Designing a minibinder against a phosphohistidine phosphatase

The target is a phosphohistidine phosphatase from Gallaecimonas, or possibly one domain of it.

Target sequence: MQILVMRHGEAEPQITHDAERRLTALGQQQAQAQGQWLKSLGWTPDALWVSTYLRAQQTAEQTLRALDAHPKRLVLPELTPDGNAGAVADLVAASPEIERLLIVSHMPLVSYLVEKLVPGEVPMAFATAQIVVIDIEDGKAKVSLRQLSSVD

Starting binder, 65 residues: MEYLREFYDNLKNLDRDELIMMAKHFLRRAKNAKSEEEYRLYLEYAIAVIAYLLGIGFDDVEEFF

Folding the sequences together gives this model.
Amino acid sequence: MQILVMRHGEAEPQITHDAERRLTALGQQQAQAQGQWLKSLGWTPDALWVSTYLRAQQTAEQTLRALDAHPKRLVLPELTPDGNAGAVADLVAASPEIERLLIVSHMPLVSYLVEKLVPGEVPMAFATAQIVVIDIEDGKAKVSLRQLSSVD
Amino acid sequence: MEYLREFYDNLKNLDRDELIMMAKHFLRRAKNAKSEEEYRLYLEYAIAVIAYLLGIGFDDVEEFF
């Protein structure tokens, strides 16, 4: 099983409601570049789990468009900034049918999620649109790659 | 220490609300730590985030570790 944990791309500053903040043009390009990178590897998700927040949904949409991918989609309130990394990790353990999972969420939750999924990892500060690749084989998890977007 | 400096250097990627959430989380983890190693780990990470919020450079913070 591979899990790609992705922070949303650059977003506009909060004016009124945080959940309604949109990606900037740069944030859209960051996500597009990550999707192009995944396509160049021949990687495609069979499942997408994404936060309810607009900037995370827009990030997932731009990444998947560049991949030309159509995974099974699940929108999770547990992936919001105040969400529950433990609940997400439990749901991963309950989903053995998924082989290639893309998760799109926020700092700080993506950092907590990596610590939950990979025992012994120290906290990380993700860049916007950064992808952390986690490989799980024989019940052992490791971080295999920390991919910055080629657009920053 | 190399991990903590790397983490501090990447805090520029976070906004103020995200930094505050992390500081609170790390302090909570330290308070509830089950070992001295876990306590020190999360206390150090909490201090790094708080120092960043206050504009205190990592070299100044490192003197206390």

The target's site includes a loop from V122 to A127, a largely nonpolar patch of M107, P108 and Y112, and charged residues such as R7, D18, D82 and E115. All structures and outcomes here come from computer prediction, not from an assay. Each variant is compared with the parent, the best design so far, and its substitutions carry forward only if it becomes the new parent.

Q: What follows from N to Q at position 10 in helix 1 and E to D at position 18 in helix 2?

A: Computed binding goes down. Binder Q10 gains a hydrogen bond to the target's A125 backbone. The binder's shorter D18 keeps the salt bridge to target R7 but loses contact with M107. Neither substitution can be blamed alone.

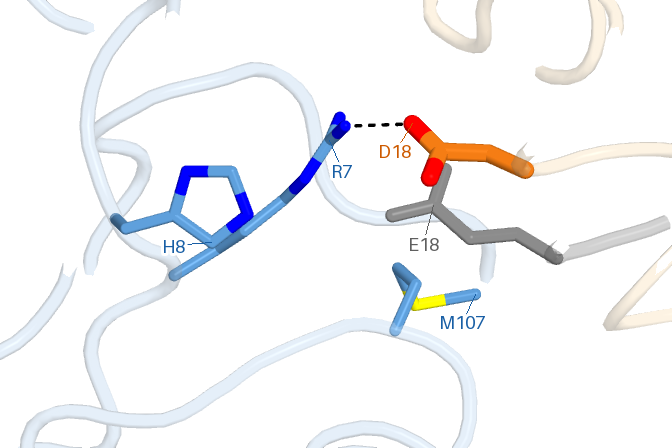
E to D at position 18 near target R7, H8 and M107, with the old side chain gray, the new orange and target residues blue. In every panel, a dashed line is a polar contact in that particular model; the discussion ignores those that don't recur across predictions.

Q: What about M to I at position 21 and H to V at position 25, both in helix 2?

A: The pair is predicted to weaken binding greatly. Binder I21 keeps target P108 but loses D82, while V25 still meets target Y112. These beta-branched side chains may offer too little reach and suit a helix poorly.

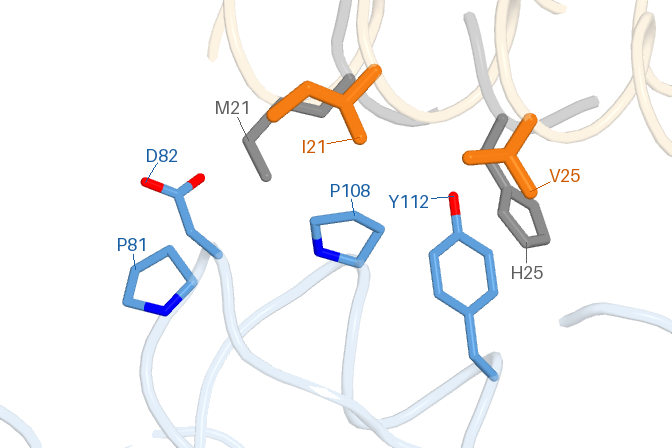
M to I at position 21 and H to V at position 25, with target D82, P108 and Y112.

Q: How do M to I at position 22, H to W at position 25 and, in helix 3, Y to H at position 42 fare?

A: They are expected to reduce affinity sharply. In the parent, M22 lies against target M107 and P108, H25 meets target Y112, and Y42 hydrogen-bonds to target E115. The variant cannot be placed reliably, so its contacts are unknown.

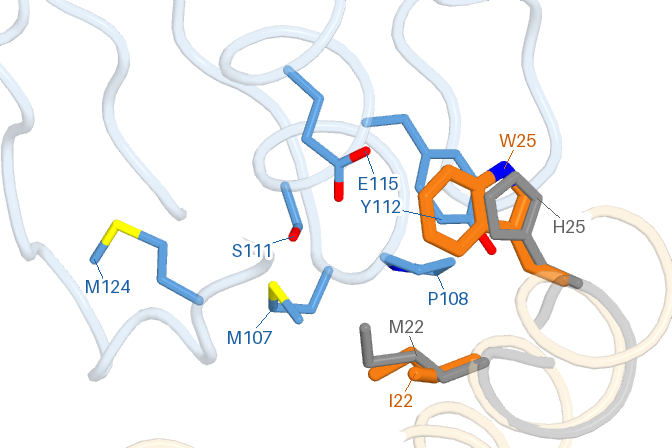
M to I at position 22 and H to W at position 25, with target M107, P108 and Y112.

Q: What if N to Q at position 10 accompanies M to T at position 22?

A: Computed binding goes up, making this the new parent. Binder Q10 adds contact with target M124 and a hydrogen bond to the A125 backbone, which binder N13 now also bonds. The smaller T22 keeps target P108 but loses M107. A better hold on the loop may contribute, though Q10 brings no overall gain in its earlier pairing.

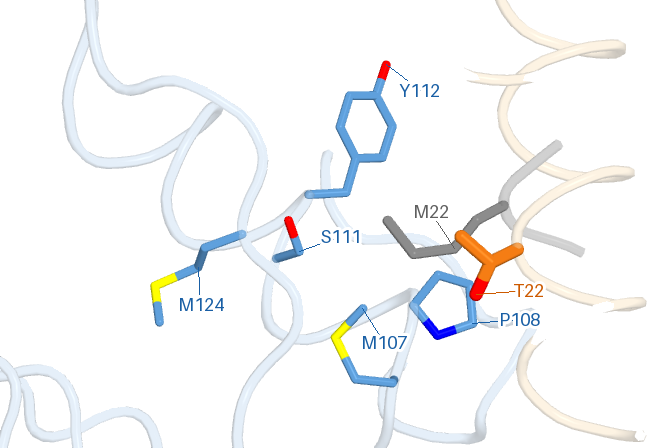
M to T at position 22, with target M107, P108 and M124.

Q: What comes of N to W at position 13, ending helix 1, and E to H at position 18?

A: Computed binding drops steeply. Binder W13 reaches target L148 but loses the hydrogen bond to A125. Binder H18 touches target M107 instead of forming a salt bridge with R7. The added packing apparently cannot replace these polar links.

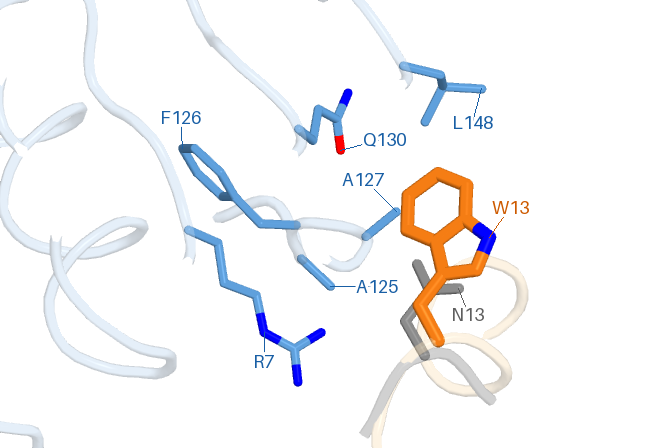
N to W at position 13, with target A125, F126, A127 and L148.

Q: How about L to M at position 14 and D to E at position 15, in the binder's loop, plus F to Y at position 26 in helix 2?

A: This is predicted to weaken binding greatly. Binder M14 keeps target M107 but loses A125, while E15 and Y26 retain their target partners, R21 and P123. Binder F7 and Q10 also lose contacts, suggesting a looser hold on the target's loop.

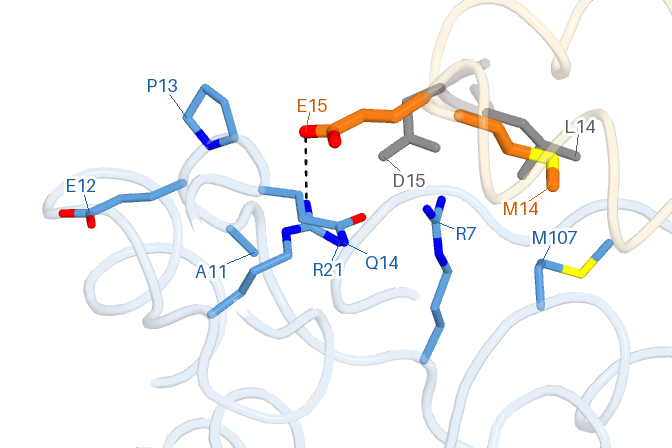
L to M at position 14 and D to E at position 15, with target R21 and M107.

Q: What happens with Y to D at position 3 in helix 1, E to D at position 18 and M to R at position 21?

A: The combination is expected to enhance affinity and becomes the parent. Binder R21 trades packing against target D82 and P108 for salt bridges with target D18 and D82. Binder D3 still touches target V122, and binder D18 still pairs with target R7. The new bridges plausibly outweigh the like charges now close together, binder R21 with target R55 and binder D17 with target D18, but no substitution is tested alone.

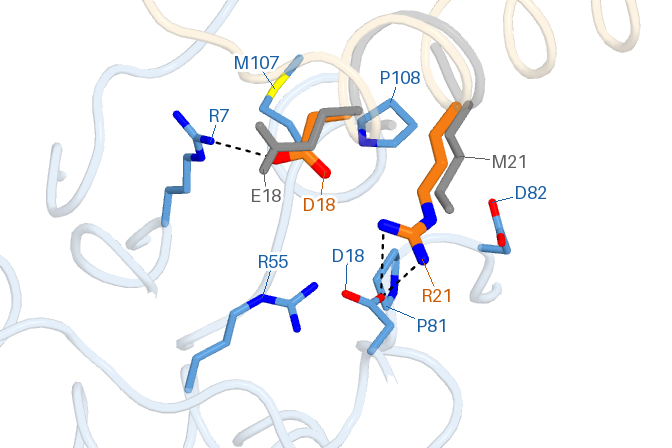
M to R at position 21 and E to D at position 18, with target R7, D18, R55 and D82.

Q: What do F to L at position 7 in helix 1 and R to D at position 29 in helix 2 do?

A: Computed binding falls sharply. Binder L7 keeps target M124 and A125 but loses P123. Position 29 loses target Y112 and turns a salt bridge with E115 into a probably repulsive meeting of negative charges.

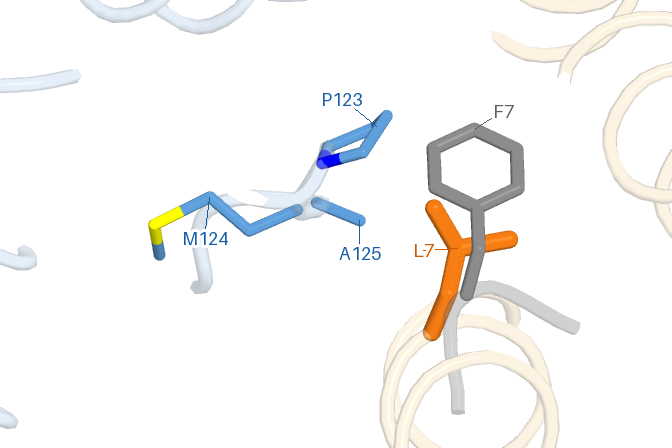
F to L at position 7, with target P123, M124 and A125.

Q: What about Q to F at position 10, N to M at position 13 and H to W at position 25?

A: They are expected to reduce affinity greatly. Binder F10 and W25 find additional nonpolar contacts, including target L148 and L109 respectively. However, positions 10 and 13 both lose their hydrogen bonds to the target's A125 backbone, which may matter more.

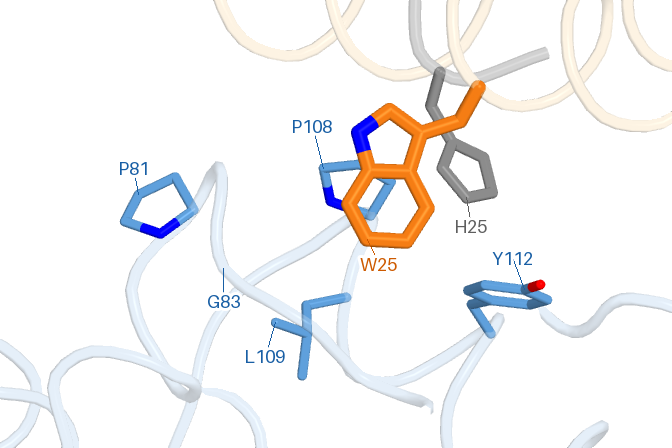
H to W at position 25, with target P108, L109 and Y112.

Q: How do L to I at position 11 in helix 1, F to M at position 26 and R to E at position 29 fare?

A: Computed binding goes far down. Position 11 still only grazes target A125, and position 26 still meets target P123. Binder E29 hydrogen-bonds to target Y112 but loses the E115 salt bridge, a likely cost alongside hydrogen bonds lost by binder N13.

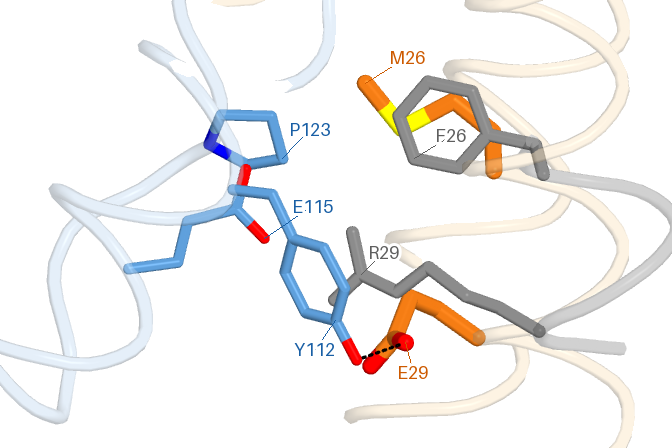
R to E at position 29 and F to M at position 26, with target Y112, E115 and P123.

Q: What follows from L to R at position 14 with, in helix 2, D to E at position 17 and H to W at position 25?

A: These are predicted to weaken binding severely. No dependable bound structure emerges to explain why. The parent's L14 rests against target M107 and A125, a nonpolar setting that may suit arginine poorly.

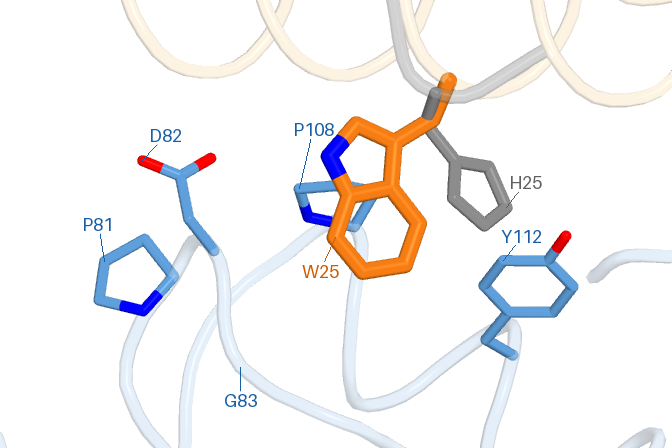
H to W at position 25, with target P81, P108 and Y112.

Q: What if D to S at position 18 accompanies F to G at position 26?

A: Computed binding drops steeply. Serine loses the salt bridge to target R7, and glycine removes the ring lying against target P123. Either loss could matter, and glycine may also destabilize helix 2.

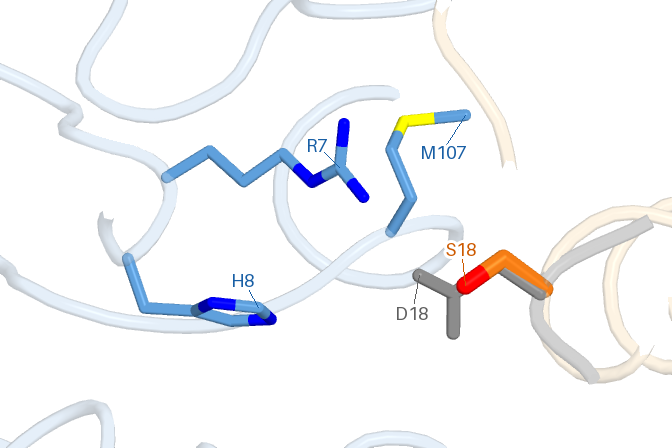
D to S at position 18, with target R7 and M107.

Q: How about F to N at position 7, R to K at position 21 and H to R at position 25?

A: The set is expected to reduce affinity greatly. Its placement is too uncertain to read contacts from. Lysine preserves the charge, but the binder's polar N7 and charged R25 may suit the target's P123 and P108 surfaces less well than the parent's rings.

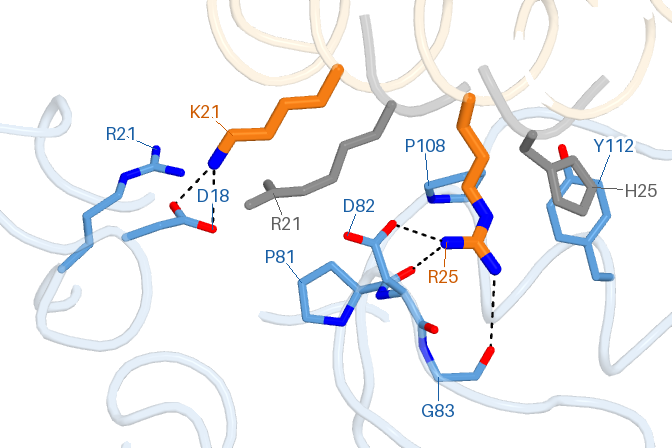
R to K at position 21 and H to R at position 25, with target D18, D82, P108 and Y112.

Q: What comes of Q to F at position 10, L to V at position 14 and R to V at position 21?

A: Computed binding falls far below the parent's. Binder V21 touches target P81 and P108 but cannot form salt bridges with target D18 and D82. Binder F10 loses the hydrogen bond to target A125, and V14 no longer reaches that residue. All three may contribute.

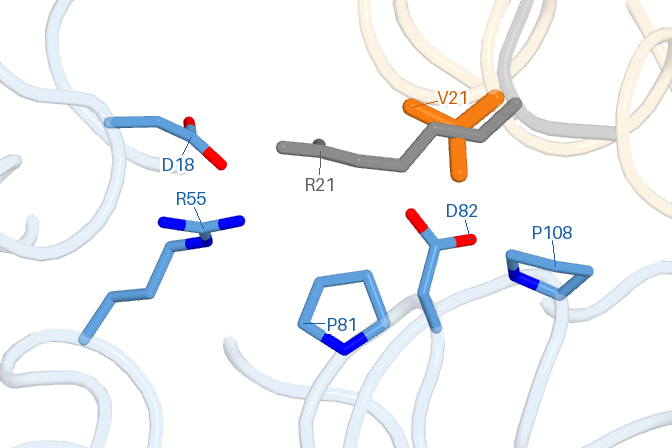
R to V at position 21, with target D18, P81, D82 and P108.

Q: What happens with F to Y at position 7, Q to I at position 10 and R to E at position 29?

A: They are predicted to weaken binding sharply. The binder shifts, although its Y7 keeps phenylalanine's partners. Binder I10 and N13 lack the hydrogen bonds to target A125, and binder E29 finds no lasting partner, perhaps because target E115 repels it.

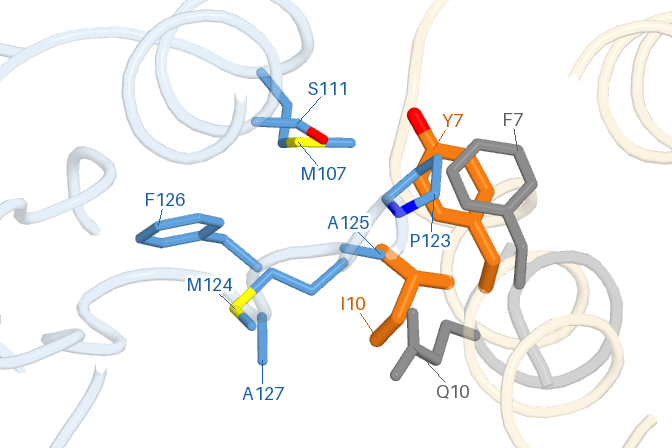
F to Y at position 7 and Q to I at position 10, with target P123, M124, A125 and A127.

Q: What do F to Q at position 7 and R to L at position 29 do?

A: Computed binding goes down greatly. The binder moves, and its Q7 hydrogen-bonds to the target's M124 backbone but loses P123 and A125. Binder L29 touches target E115 without a salt bridge. Each new side chain seems mismatched in polarity to its surroundings.

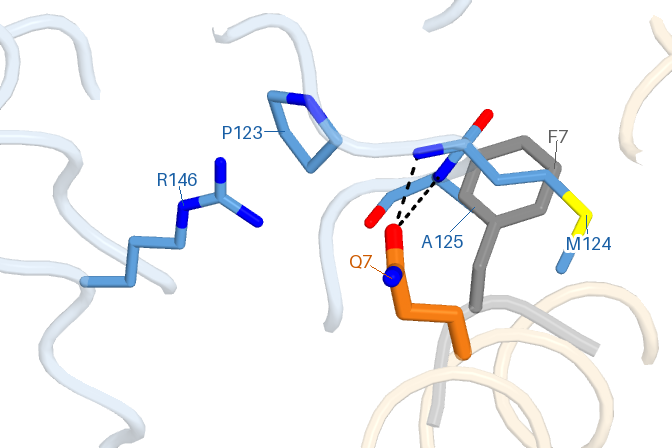
F to Q at position 7 near target P123, M124 and A125, with the old binder laid onto the new pose.

Q: How do L to K at position 11, R to Y at position 21 and H to R at position 25 fare?

A: Together they are expected to reduce affinity sharply. The prediction settles on no reliable placement, so contacts cannot explain the result. Uncharged tyrosine cannot form the parent's salt bridges to target D18 and D82, and binder R25 may fit poorly against target P108 and Y112.

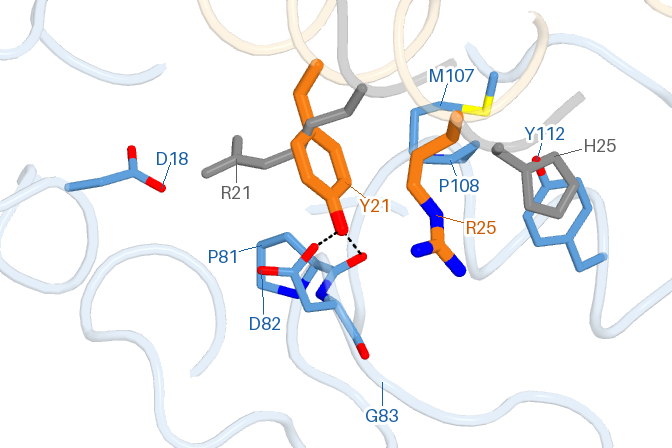
R to Y at position 21 and H to R at position 25, with target D18, D82, P108 and Y112.

The best design combines Y to D at position 3, N to Q at position 10, E to D at position 18, M to R at position 21 and M to T at position 22. Its computed binding is far stronger than the start's, and its interface is predicted with confidence.

Final sequence: MEDLREFYDQLKNLDRDDLIRTAKHFLRRAKNAKSEEEYRLYLEYAIAVIAYLLGIGFDDVEEFF

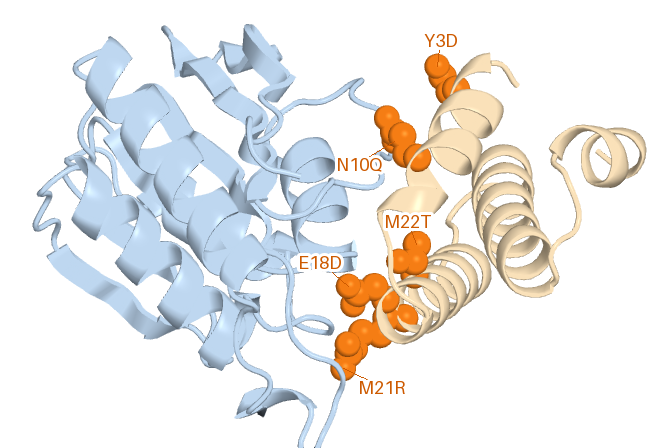
The final complex, with the target pale blue, the binder pale orange and side chains that differ from the start as orange spheres.

The predictions favor a binder that holds the target's P123 to A127 loop with phenylalanines at positions 7 and 26, leucine at 14, and the amides Q10 and N13 hydrogen-bonding to its backbone. Along helix 2 they favor complementary charges: an acid at 18 for target R7, arginine at 21 for target D18 and D82, and arginine at 29 for target E115. Histidine at 25 appears to suit target P108 and Y112.

Because substitutions come in groups, these preferences are inferences. They argue against trading the binder's hydrogen bonds or salt bridges for nonpolar bulk, placing an acid at position 29, replacing H25, or removing the rings at positions 7 and 26.